Editing an antibody Fv against the staphylococcal protein MW0995

The target was the UPF0358 protein MW0995 from Staphylococcus aureus. Its site was a largely helical surface next to the N-terminus, where charged and polar side chains surround a few hydrophobic ones. Everything said here about structures and binding outcomes was predicted by computation, and none of it was measured.

Target sequence: MAKQATMKNAALKQLTKDADEILHLIKVQLDNLTLPSCPLYEEVLDTQMFGLQKEVDFAVKLGLVDREDGKQIMLRLEKELSKLHEAFTLV

Starting Fv: VH: QVQLQQWGAGLLKPSETLSLTCAVYGGSIKYYIYSWIRQPPGKGLEWIGEIYYDVHRNYNPSLKSRVTMSVDTSKNQFSLKVSSVTAADTAVYFCARELDEDTLEEVWGKGTTVTVSS VL: QSVLTQPPSASGTPGQRVSISCSGSSSNIGANAVWWYQQLPGTAPKLLIFENNKRPSGVPDRFSGSKSGTSASLAISGLRSEDEADYYCAAFDDSLNANVFGTGTKVTVL

Here is the predicted structure of the unmutated complex.
């Protein structure tokens, strides 16, 4: 018998761990702004963000993660990614 | 071995704000769901709510308008605030780390007695 | 207001089996897992059973749980004096979007 609360909690925890890995990559880049922007690094971040969004979408469709919680997970990363984008577009 | 220690003001007047803190020792606060539960004198248990990071919060509908929970990962602590208290809020308040599916362990604080005077 | 109803008390002599019922509805026990807590006098609750019938680390196997329909039961076999405590069932309620506790049962060892 699957326990809805237990599986939901496990899904939420796993998505958060995956998001934290991506957040670490973003913060490493923010801490090293003097390095030339590497197209491969940006491609890695884009791929990771896309993958996480698919994981979140899947969990929400299965009812394992509330839609609002999924939004909050992605919003944390989007905020940090915006800081990185602004840092690279200095005027 | 993870332990929870809790503290906060024990005697309040009506309309004041109850503020309690729970600290996690022997482990990281990360990746666990935390909750607060209260028990009025001589009565049963009442779930107040739960919190996970800045991602998820869920509060008992009977208290939701007055309850705020927060997590401070830098201090390894989480907290409860209940505004506009009355005598009905007199209880022992417990913090808890909810069961983890890997360790099969749920951890509770020892409780904090809060009395709201008349 | 609690939506899970338990008998206020139960009793037995050492070595006997005591059972505690927990009566709920389709929105709580009927849809979600049942958890059981033991509260010794003057202490915090301790998780005794999770997900209807599973025991966390350190809980002896003389404690067992079951669920059928909208009701659940905790059984204590080989009753001991240290089992004298209050026992609470708990479940998530879909309609309230909240965890709810049962009314509590005081177990007395005679």
């Amino acid at each position: 018998m699957a326990k809805q609360a237990t599986m939901k909690n496990a899904a939420l925890k796993q998505l958060t761990k995956d998001a934290d890995e991506i957040l670490h990559l973003i913060k490493v880049q923010l801490d090293n702004l003097t390095l030339p922007s590497c197209p491969l690094y940006e491609e890695v971040l884009d791929t990771q963000m896309f993958g996480l969004q698919k994981e979140v979408d899947f969990a929400v469709k299965l009812g394992l993660v509330d839609r609002e919680d999924g939004k909050q997970i992605m919003l944390r990363l989007e905020k940090e990614l915006s800081k990185l984008h602004e840092a690279f577009t200095l005027v | 071995q993870v332990q929870l220690q809790q503290w906060g003001a024990g005697l309040l007047k009506p309309s004041e704000t109850l503020s309690l803190t729970c600290a996690v020792y022997g482990g990281s606060i990360k990746y666990y769901i935390y909750s607060w539960i209260r028990q009025p004198p001589g009565k049963g248990l009442e779930w107040i709510g739960e919190i996970y990071y800045d991602v998820h919060r869920n509060y008992n509908p009977s208290l939701k308008s007055r309850v705020t929970m927060s997590v401070d990962t830098s201090k390894n602590q989480f907290s409860l605030k209940v505004s506009s208290v009355t005598a009905a809020d007199t209880a022992v308040y417990f913090c808890a780390r909810e069961l983890d599916e890997d360790t099969l362990e749920e951890v509770w604080g020892k409780g904090t007695t809060v009395t709201v005077s008349s | 207001q609690s939506v899970l109803t338990q008998p206020p008390s139960a009793s037995g002599t050492p070595g006997q089996r005591v059972s505690i019922s927990c009566s709920g509805s389709s929105s709580n026990i009927g849809a979600n897992a049942v958890w059981w807590y033991q509260q010794l006098p003057g202490t915090a609750p301790k998780l005794l059973i999770f997900e209807n019938n599973k025991r966390p680390s350190g809980v002896p196997d003389r404690f067992s749980g079951s669920k059928s329909g909208t009701s659940a039961s905790l059984a204590i076999s080989g009753l001991r004096s240290e089992d004298e405590a209050d026992y609470y069932c708990a479940a998530f309620d879909d309609s309230l979007n909240a965890n709810v506790f049962g009314t509590g049962t005081k177990v007395t060892v005679l």

The prefixes H: and L: mark the binder's heavy and light chains, and residues without a prefix belong to the target. Numbering is sequential along each chain and follows no antibody scheme. Each candidate was made from the best design so far, called the parent sequence, and compared with it.

1. The first candidate changed I to F at position H:33 in CDR-H1 and Y to F at position H:52 in CDR-H2. The isoleucine had only grazed N9, while the tyrosine lay against L12, K13 and T16 and hydrogen-bonded to T16. The pair was predicted to bind better and became the parent sequence. H:F33 rested on N9 and L12, and H:F52 kept all three neighbours without the hydrogen bond. Fuller hydrophobic packing around L12 may have helped, though neither edit could be credited alone.

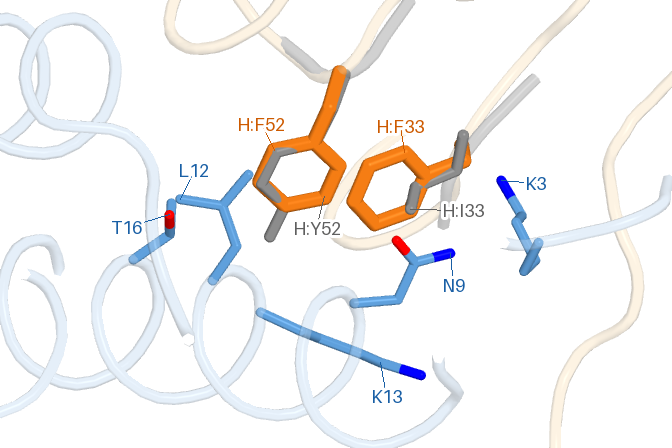
Y to F at position H:52 and I to F at position H:33, with old side chains gray, new ones orange, and target residues including N9, L12, K13 and T16 blue. Here and below, any dashes link polar atoms that lie close in one sampled model; the text goes by what most predictions agree on, which may be fewer bonds.

2. Next came E to W at position H:98 in CDR-H3 and N to Y at position L:32 in CDR-L1. The glutamate had touched M1 and formed a salt bridge with K3; the asparagine had skimmed K3 and Q4. This candidate scored below the parent sequence. The tryptophan spread over M1, A5, T6 and N9 and the tyrosine met K3, but the added packing perhaps could not repay the lost charge pair.

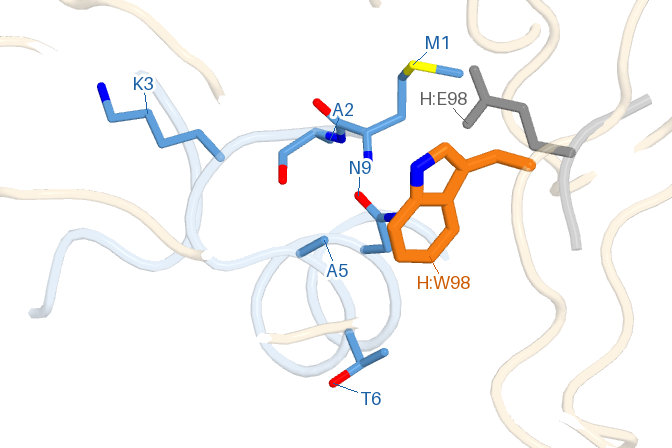
E to W at position H:98, with target M1, K3, A5, T6 and N9.

3. Two CDR-H2 acids were edited, E to W at position H:50 and D to E at position H:54. They had formed salt bridges with K3 and R76, respectively. The result was expected to be a weaker binder. H:W50 found no stable partner, and H:E54 kept its bridge but stopped packing against R76. Removing another acid from K3 was a plausible cost.

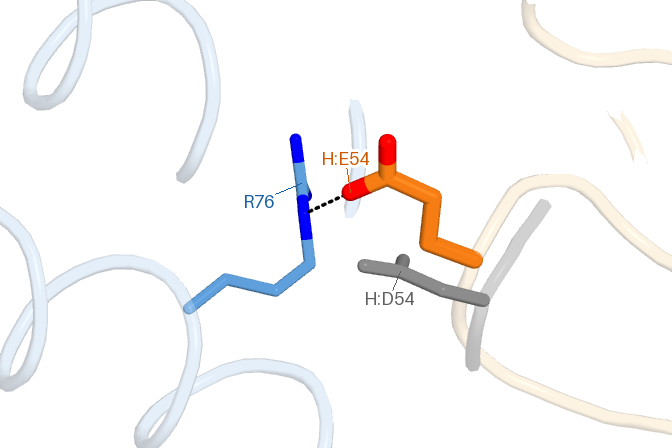
D to E at position H:54, beside target R76.

4. This candidate combined F to Y at position H:33 with Y to L at position H:53 in CDR-H2. The phenylalanine had covered N9 and L12; the tyrosine had touched T16 and hydrogen-bonded to D20. It ranked slightly higher, and both edits were carried forward. H:Y33 lay against N9 and K13, while H:L53 only brushed T16 and R76. A new salt bridge from H:K30 to D20 may have offset the lost hydrogen bond.

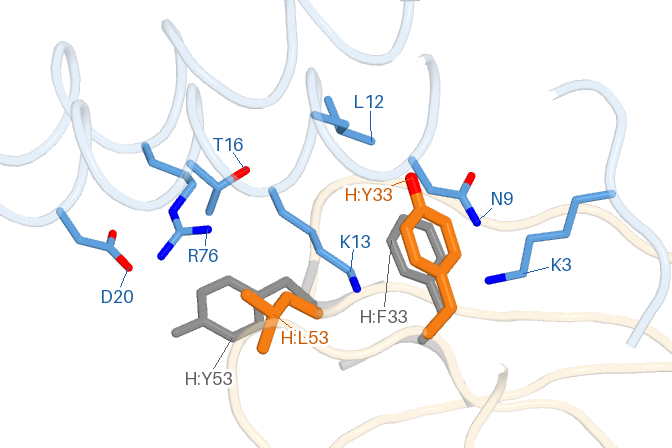
F to Y at position H:33 and Y to L at position H:53, with target N9, L12, K13, T16, D20 and R76.

5. In CDR-L3, the edits were F to V at position L:92 and N to T at position L:99. The ring had rested on K3 and Q4, and the asparagine had hydrogen-bonded to the backbone of A2. The candidate scored about level with the parent sequence, which was retained. Both new residues touched K3, and fresh heavy-chain contacts with M1 and A2 possibly balanced the light chain's losses.

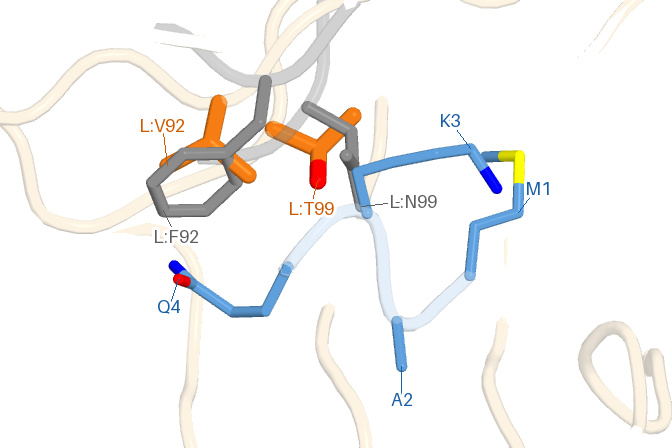
N to T at position L:99 and F to V at position L:92, with target M1 through Q4.

6. H to Y at position H:56 in CDR-H2 accompanied N to L at position L:99. The histidine had hydrogen-bonded to D69, and the asparagine to the A2 backbone. Binding was predicted to be worse. The Fv shifted, placing H:Y56 on M1 and L:L99 on K3, and H:V55 left D69. Losing hold of D69 was a likely contributor, although the movement obscured each edit's role.

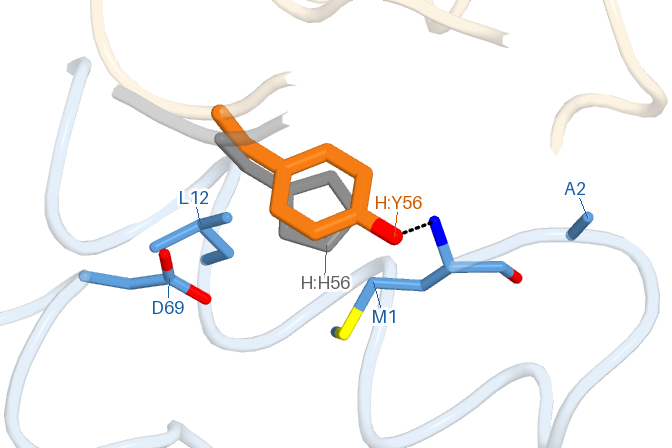
H to Y at position H:56, with target M1, A2, L12 and D69.

7. Here the edits were Y to L at position H:33 and A to S at position L:98 in CDR-L3. The tyrosine had contacted N9 and K13, while the alanine had no lasting contact. The ranking hardly moved, and neither edit was kept. In a shifted pose, the leucine met N9 and L12 and the serine remained unengaged, suggesting that H:33 could manage without a ring.

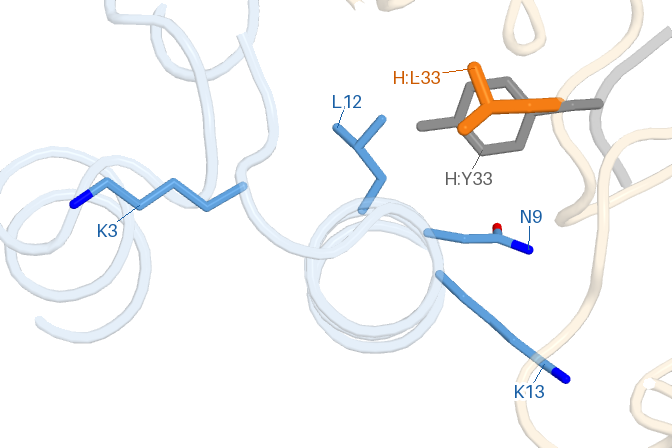
Y to L at position H:33, with target K3, N9, L12 and K13.

8. F to Y at position H:52 was paired with N to G at position L:99. The phenylalanine had lain across L12, K13 and T16, and the asparagine had held A2. This candidate ranked lower. The tyrosine regained its hydrogen bond to T16 but lost K13, and the glycine scarcely reached M1. Together with candidate 1, this hinted that the hydroxyl was unhelpful at H:52, though the glycine may also have cost something.

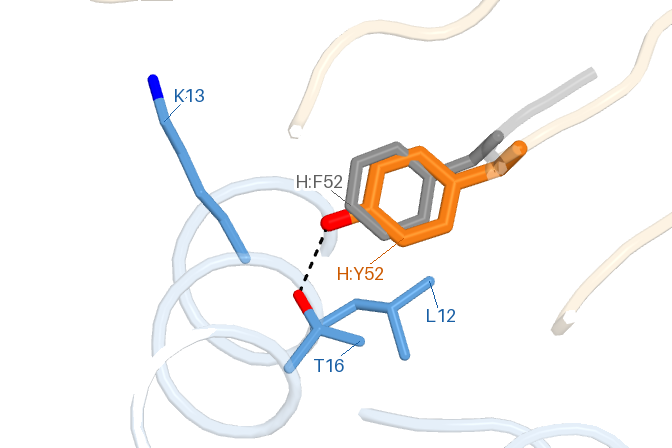
F to Y at position H:52, with target L12, K13 and T16.

9. The next pair was Y to D at position H:31 in CDR-H1 and V to K at position H:55 in CDR-H2. The tyrosine had covered T16, K17 and D20, hydrogen-bonding to the last, and the valine had nestled among L12, D69 and I73. The candidate scored far below the parent sequence. It could not be placed reliably on the target, so there were no contacts to interpret. An acid facing D20 or a charge pressed against L12 and I73 could each have been disruptive.

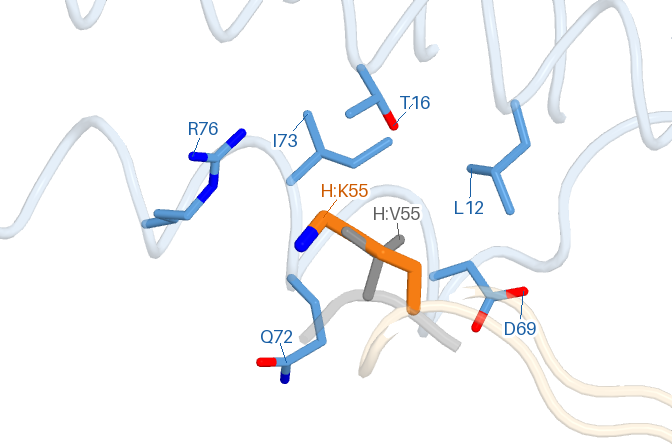
V to K at position H:55, with target L12, D69, Q72, I73 and R76.

10. E to L at position H:101 in CDR-H3 came with A to W at position L:90 in CDR-L3. The glutamate had touched A10 and paired with K13; the alanine had grazed A2. Predicted binding was about the same, so the parent sequence stood. The pose moved, with the leucine on T6 and the tryptophan lacking a steady partner. H:D102 picked up a salt bridge to K13, perhaps substituting for the missing acid.

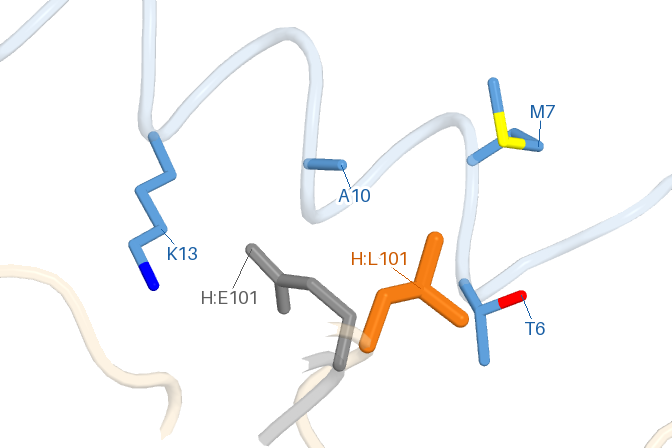
E to L at position H:101, with target T6, M7, A10 and K13.

11. This candidate carried E to K at position H:106 in CDR-H3 and E to H at position L:51 in CDR-L2. The glutamates had hydrogen-bonded to the M1 backbone and to T6, respectively. It was expected to be a weaker binder. As the Fv repositioned, the lysine made no lasting contact and the histidine bonded to the backbone of K3. Giving up both original hydrogen bonds may have unsettled the fit.

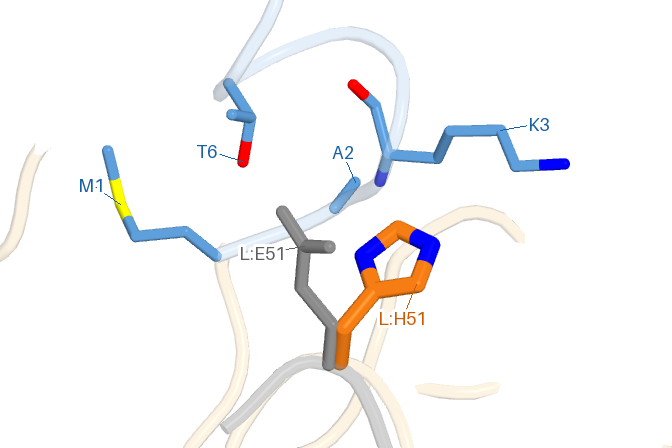
E to H at position L:51, with target M1, A2, K3 and T6.

12. E to R at position H:106 and N to V at position L:99 replaced residues that had hydrogen-bonded to the backbones of M1 and A2. The candidate ranked roughly alongside the parent sequence and was set aside. The pose changed, and neither new side chain engaged the target steadily. Those two backbone bonds therefore seemed dispensable, and a positive charge at H:106 seemed tolerable.

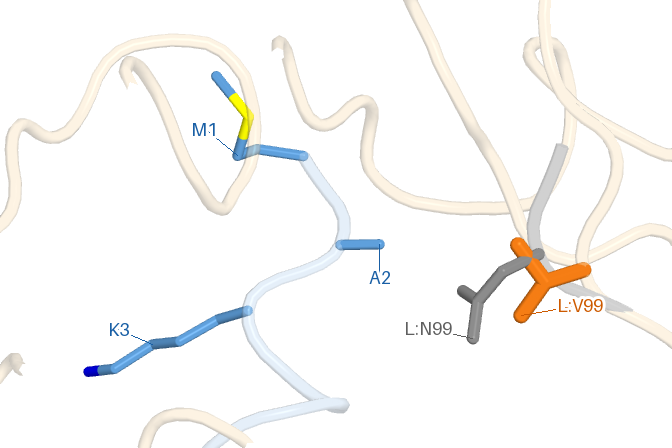
N to V at position L:99, with target M1, A2 and K3.

13. Then came S to L at position H:35 in CDR-H1 and L to W at position H:53. The serine had lightly touched M1, and the leucine T16 and R76. This design was predicted to bind far worse. H:L35 pressed on M1 and H:W53 covered T16, D20 and R76, but H:K30 lost its bridge to D20 and H:D54 its packing on R76. The extra bulk may have displaced more useful interactions.

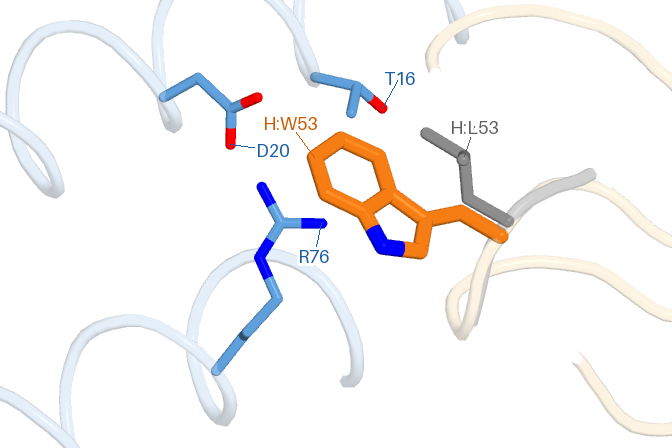
L to W at position H:53, with target T16, D20 and R76.

14. S to N at position H:35 was tried with E to L at position H:101. The serine had skimmed M1, while the glutamate had met A10 and bridged to K13. The candidate scored about even and was not adopted. The asparagine settled against M1, and the leucine had no stable contact. K13 also lost its bridge from H:D100 but gained one from H:E98, again suggesting that the loop's acids could cover for one another.

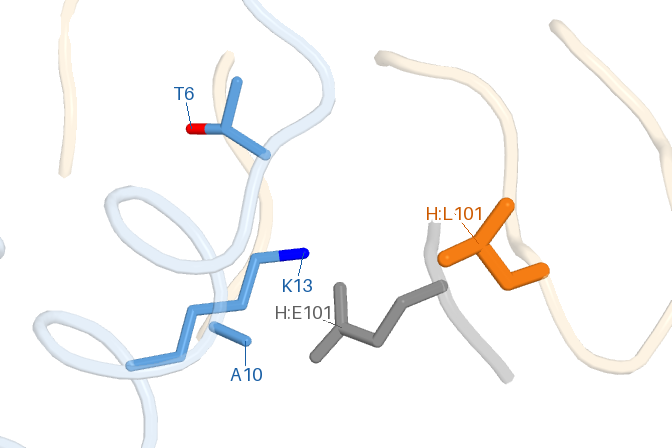
E to L at position H:101, with target T6, A10 and K13.

15. Neighbouring residues were edited, L to A at position H:53 and D to Q at position H:54. The leucine had brushed T16 and R76, and the aspartate had packed and paired with R76. The result ranked lower. The alanine just reached T16, and the neutral glutamine touched R76 without a salt bridge. Bridges to D20 and K3 also vanished, so reduced charge pairing was a likely cause.

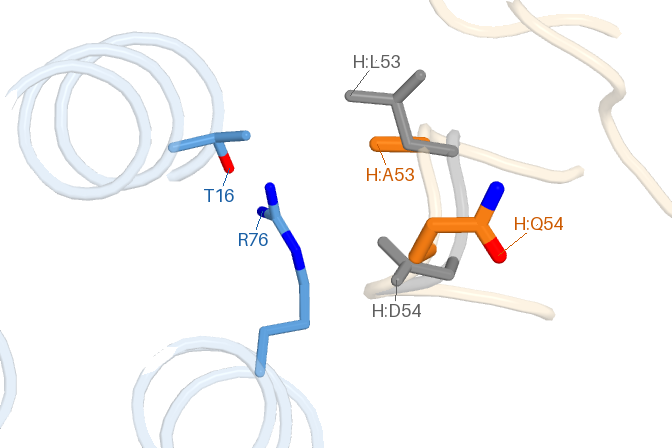
D to Q at position H:54 and L to A at position H:53, with target T16 and R76.

16. E to I at position H:106 joined A to L at position L:91 in CDR-L3. The glutamate had bonded to the M1 backbone, and the alanine had grazed A2. Expected binding was essentially unchanged, and the parent sequence stayed. The isoleucine leaned on M1, while the leucine remained at the fringe of A2. Nonpolar contact may have stood in for the hydrogen bond.

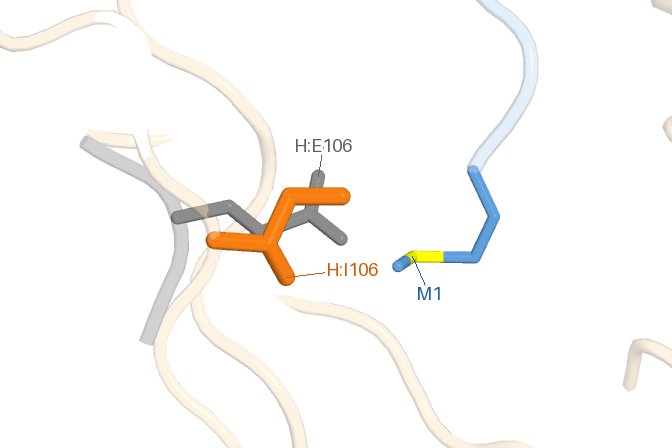
E to I at position H:106, beside target M1.

17. Y to Q at position H:33 was combined with A to R at position L:91. The tyrosine had rested on N9 and K13, and the alanine had scarcely met A2. The two designs ranked about equally, so the edits were dropped. The glutamine hydrogen-bonded to K3 and N9, possibly compensating for the ring's packing, and the arginine only brushed A2.

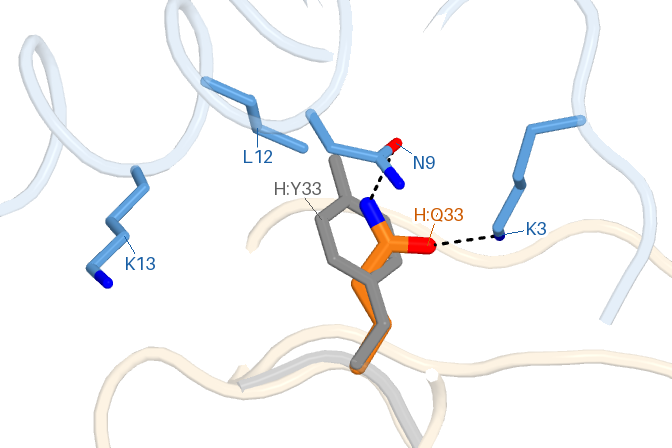
Y to Q at position H:33, with target K3, N9, L12 and K13.

18. Y to F at position H:33 came with V to I at position H:55. The tyrosine had contacted N9 and K13, and the valine L12, D69 and I73. This candidate scored above the parent sequence and replaced it. H:F33 added L12 to its contacts, and H:I55 reached Q72 and R76 as well. H:H56 also met L12, and H:D54 gained a backbone hydrogen bond to Q72. Closer packing around L12 and I73 probably helped, though the edits' contributions could not be separated.

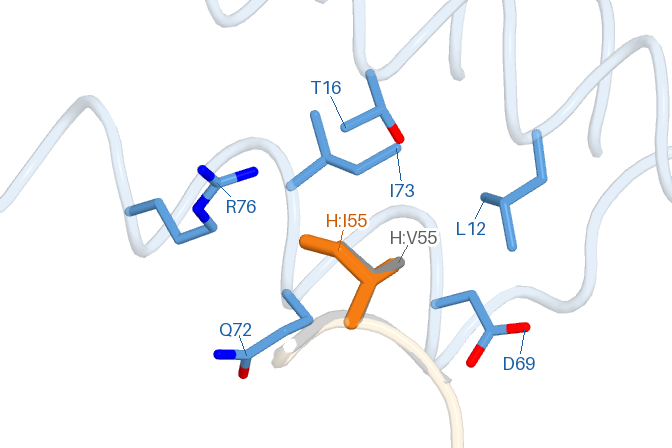
V to I at position H:55, with target L12, D69, Q72, I73 and R76.

Candidate 18 was the best design overall. It had a confidently modelled interface and was predicted to bind far better than the starting Fv. Its net edits were I to F at position H:33, Y to F at position H:52, Y to L at position H:53 and V to I at position H:55.

Final Fv: VH: QVQLQQWGAGLLKPSETLSLTCAVYGGSIKYYFYSWIRQPPGKGLEWIGEIFLDIHRNYNPSLKSRVTMSVDTSKNQFSLKVSSVTAADTAVYFCARELDEDTLEEVWGKGTTVTVSS VL: QSVLTQPPSASGTPGQRVSISCSGSSSNIGANAVWWYQQLPGTAPKLLIFENNKRPSGVPDRFSGSKSGTSASLAISGLRSEDEADYYCAAFDDSLNANVFGTGTKVTVL

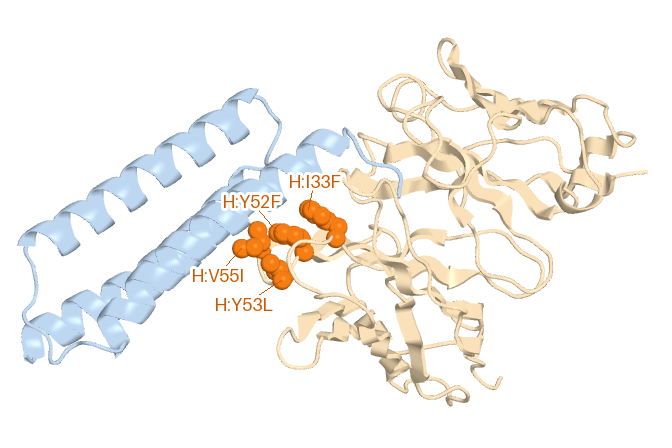
The whole final complex, with the target pale blue, the binder pale orange, and side chains that differ from the start as orange spheres.

For this target, the predictions favored a hydrophobic centre around L12, built from phenylalanines at H:33 and H:52 and an isoleucine at H:55 that also reached I73. Position H:33 appeared to accept several kinds of side chain. Around that centre they favored matched polar partners: H:Y31 and H:K30 for D20, H:H56 for D69, H:D54 for R76, L:E51 for T6, glutamates at H:50 and H:98 for K3, and at least one CDR-H3 acid for K13. Positions H:101, H:106, L:91 and L:99 could each be changed without an evident penalty in some pairings.

Because edits came in pairs, the cautions remain inferences. The predictions favored keeping the acids facing K3 and R76, leaving the hydroxyl off H:52, and above all avoiding the combination of charges at H:31 and H:55 or of extra bulk at H:35 and H:53. Larger side chains fared well where they filled in around L12, and poorly where their arrival cost a salt bridge to K3 or D20.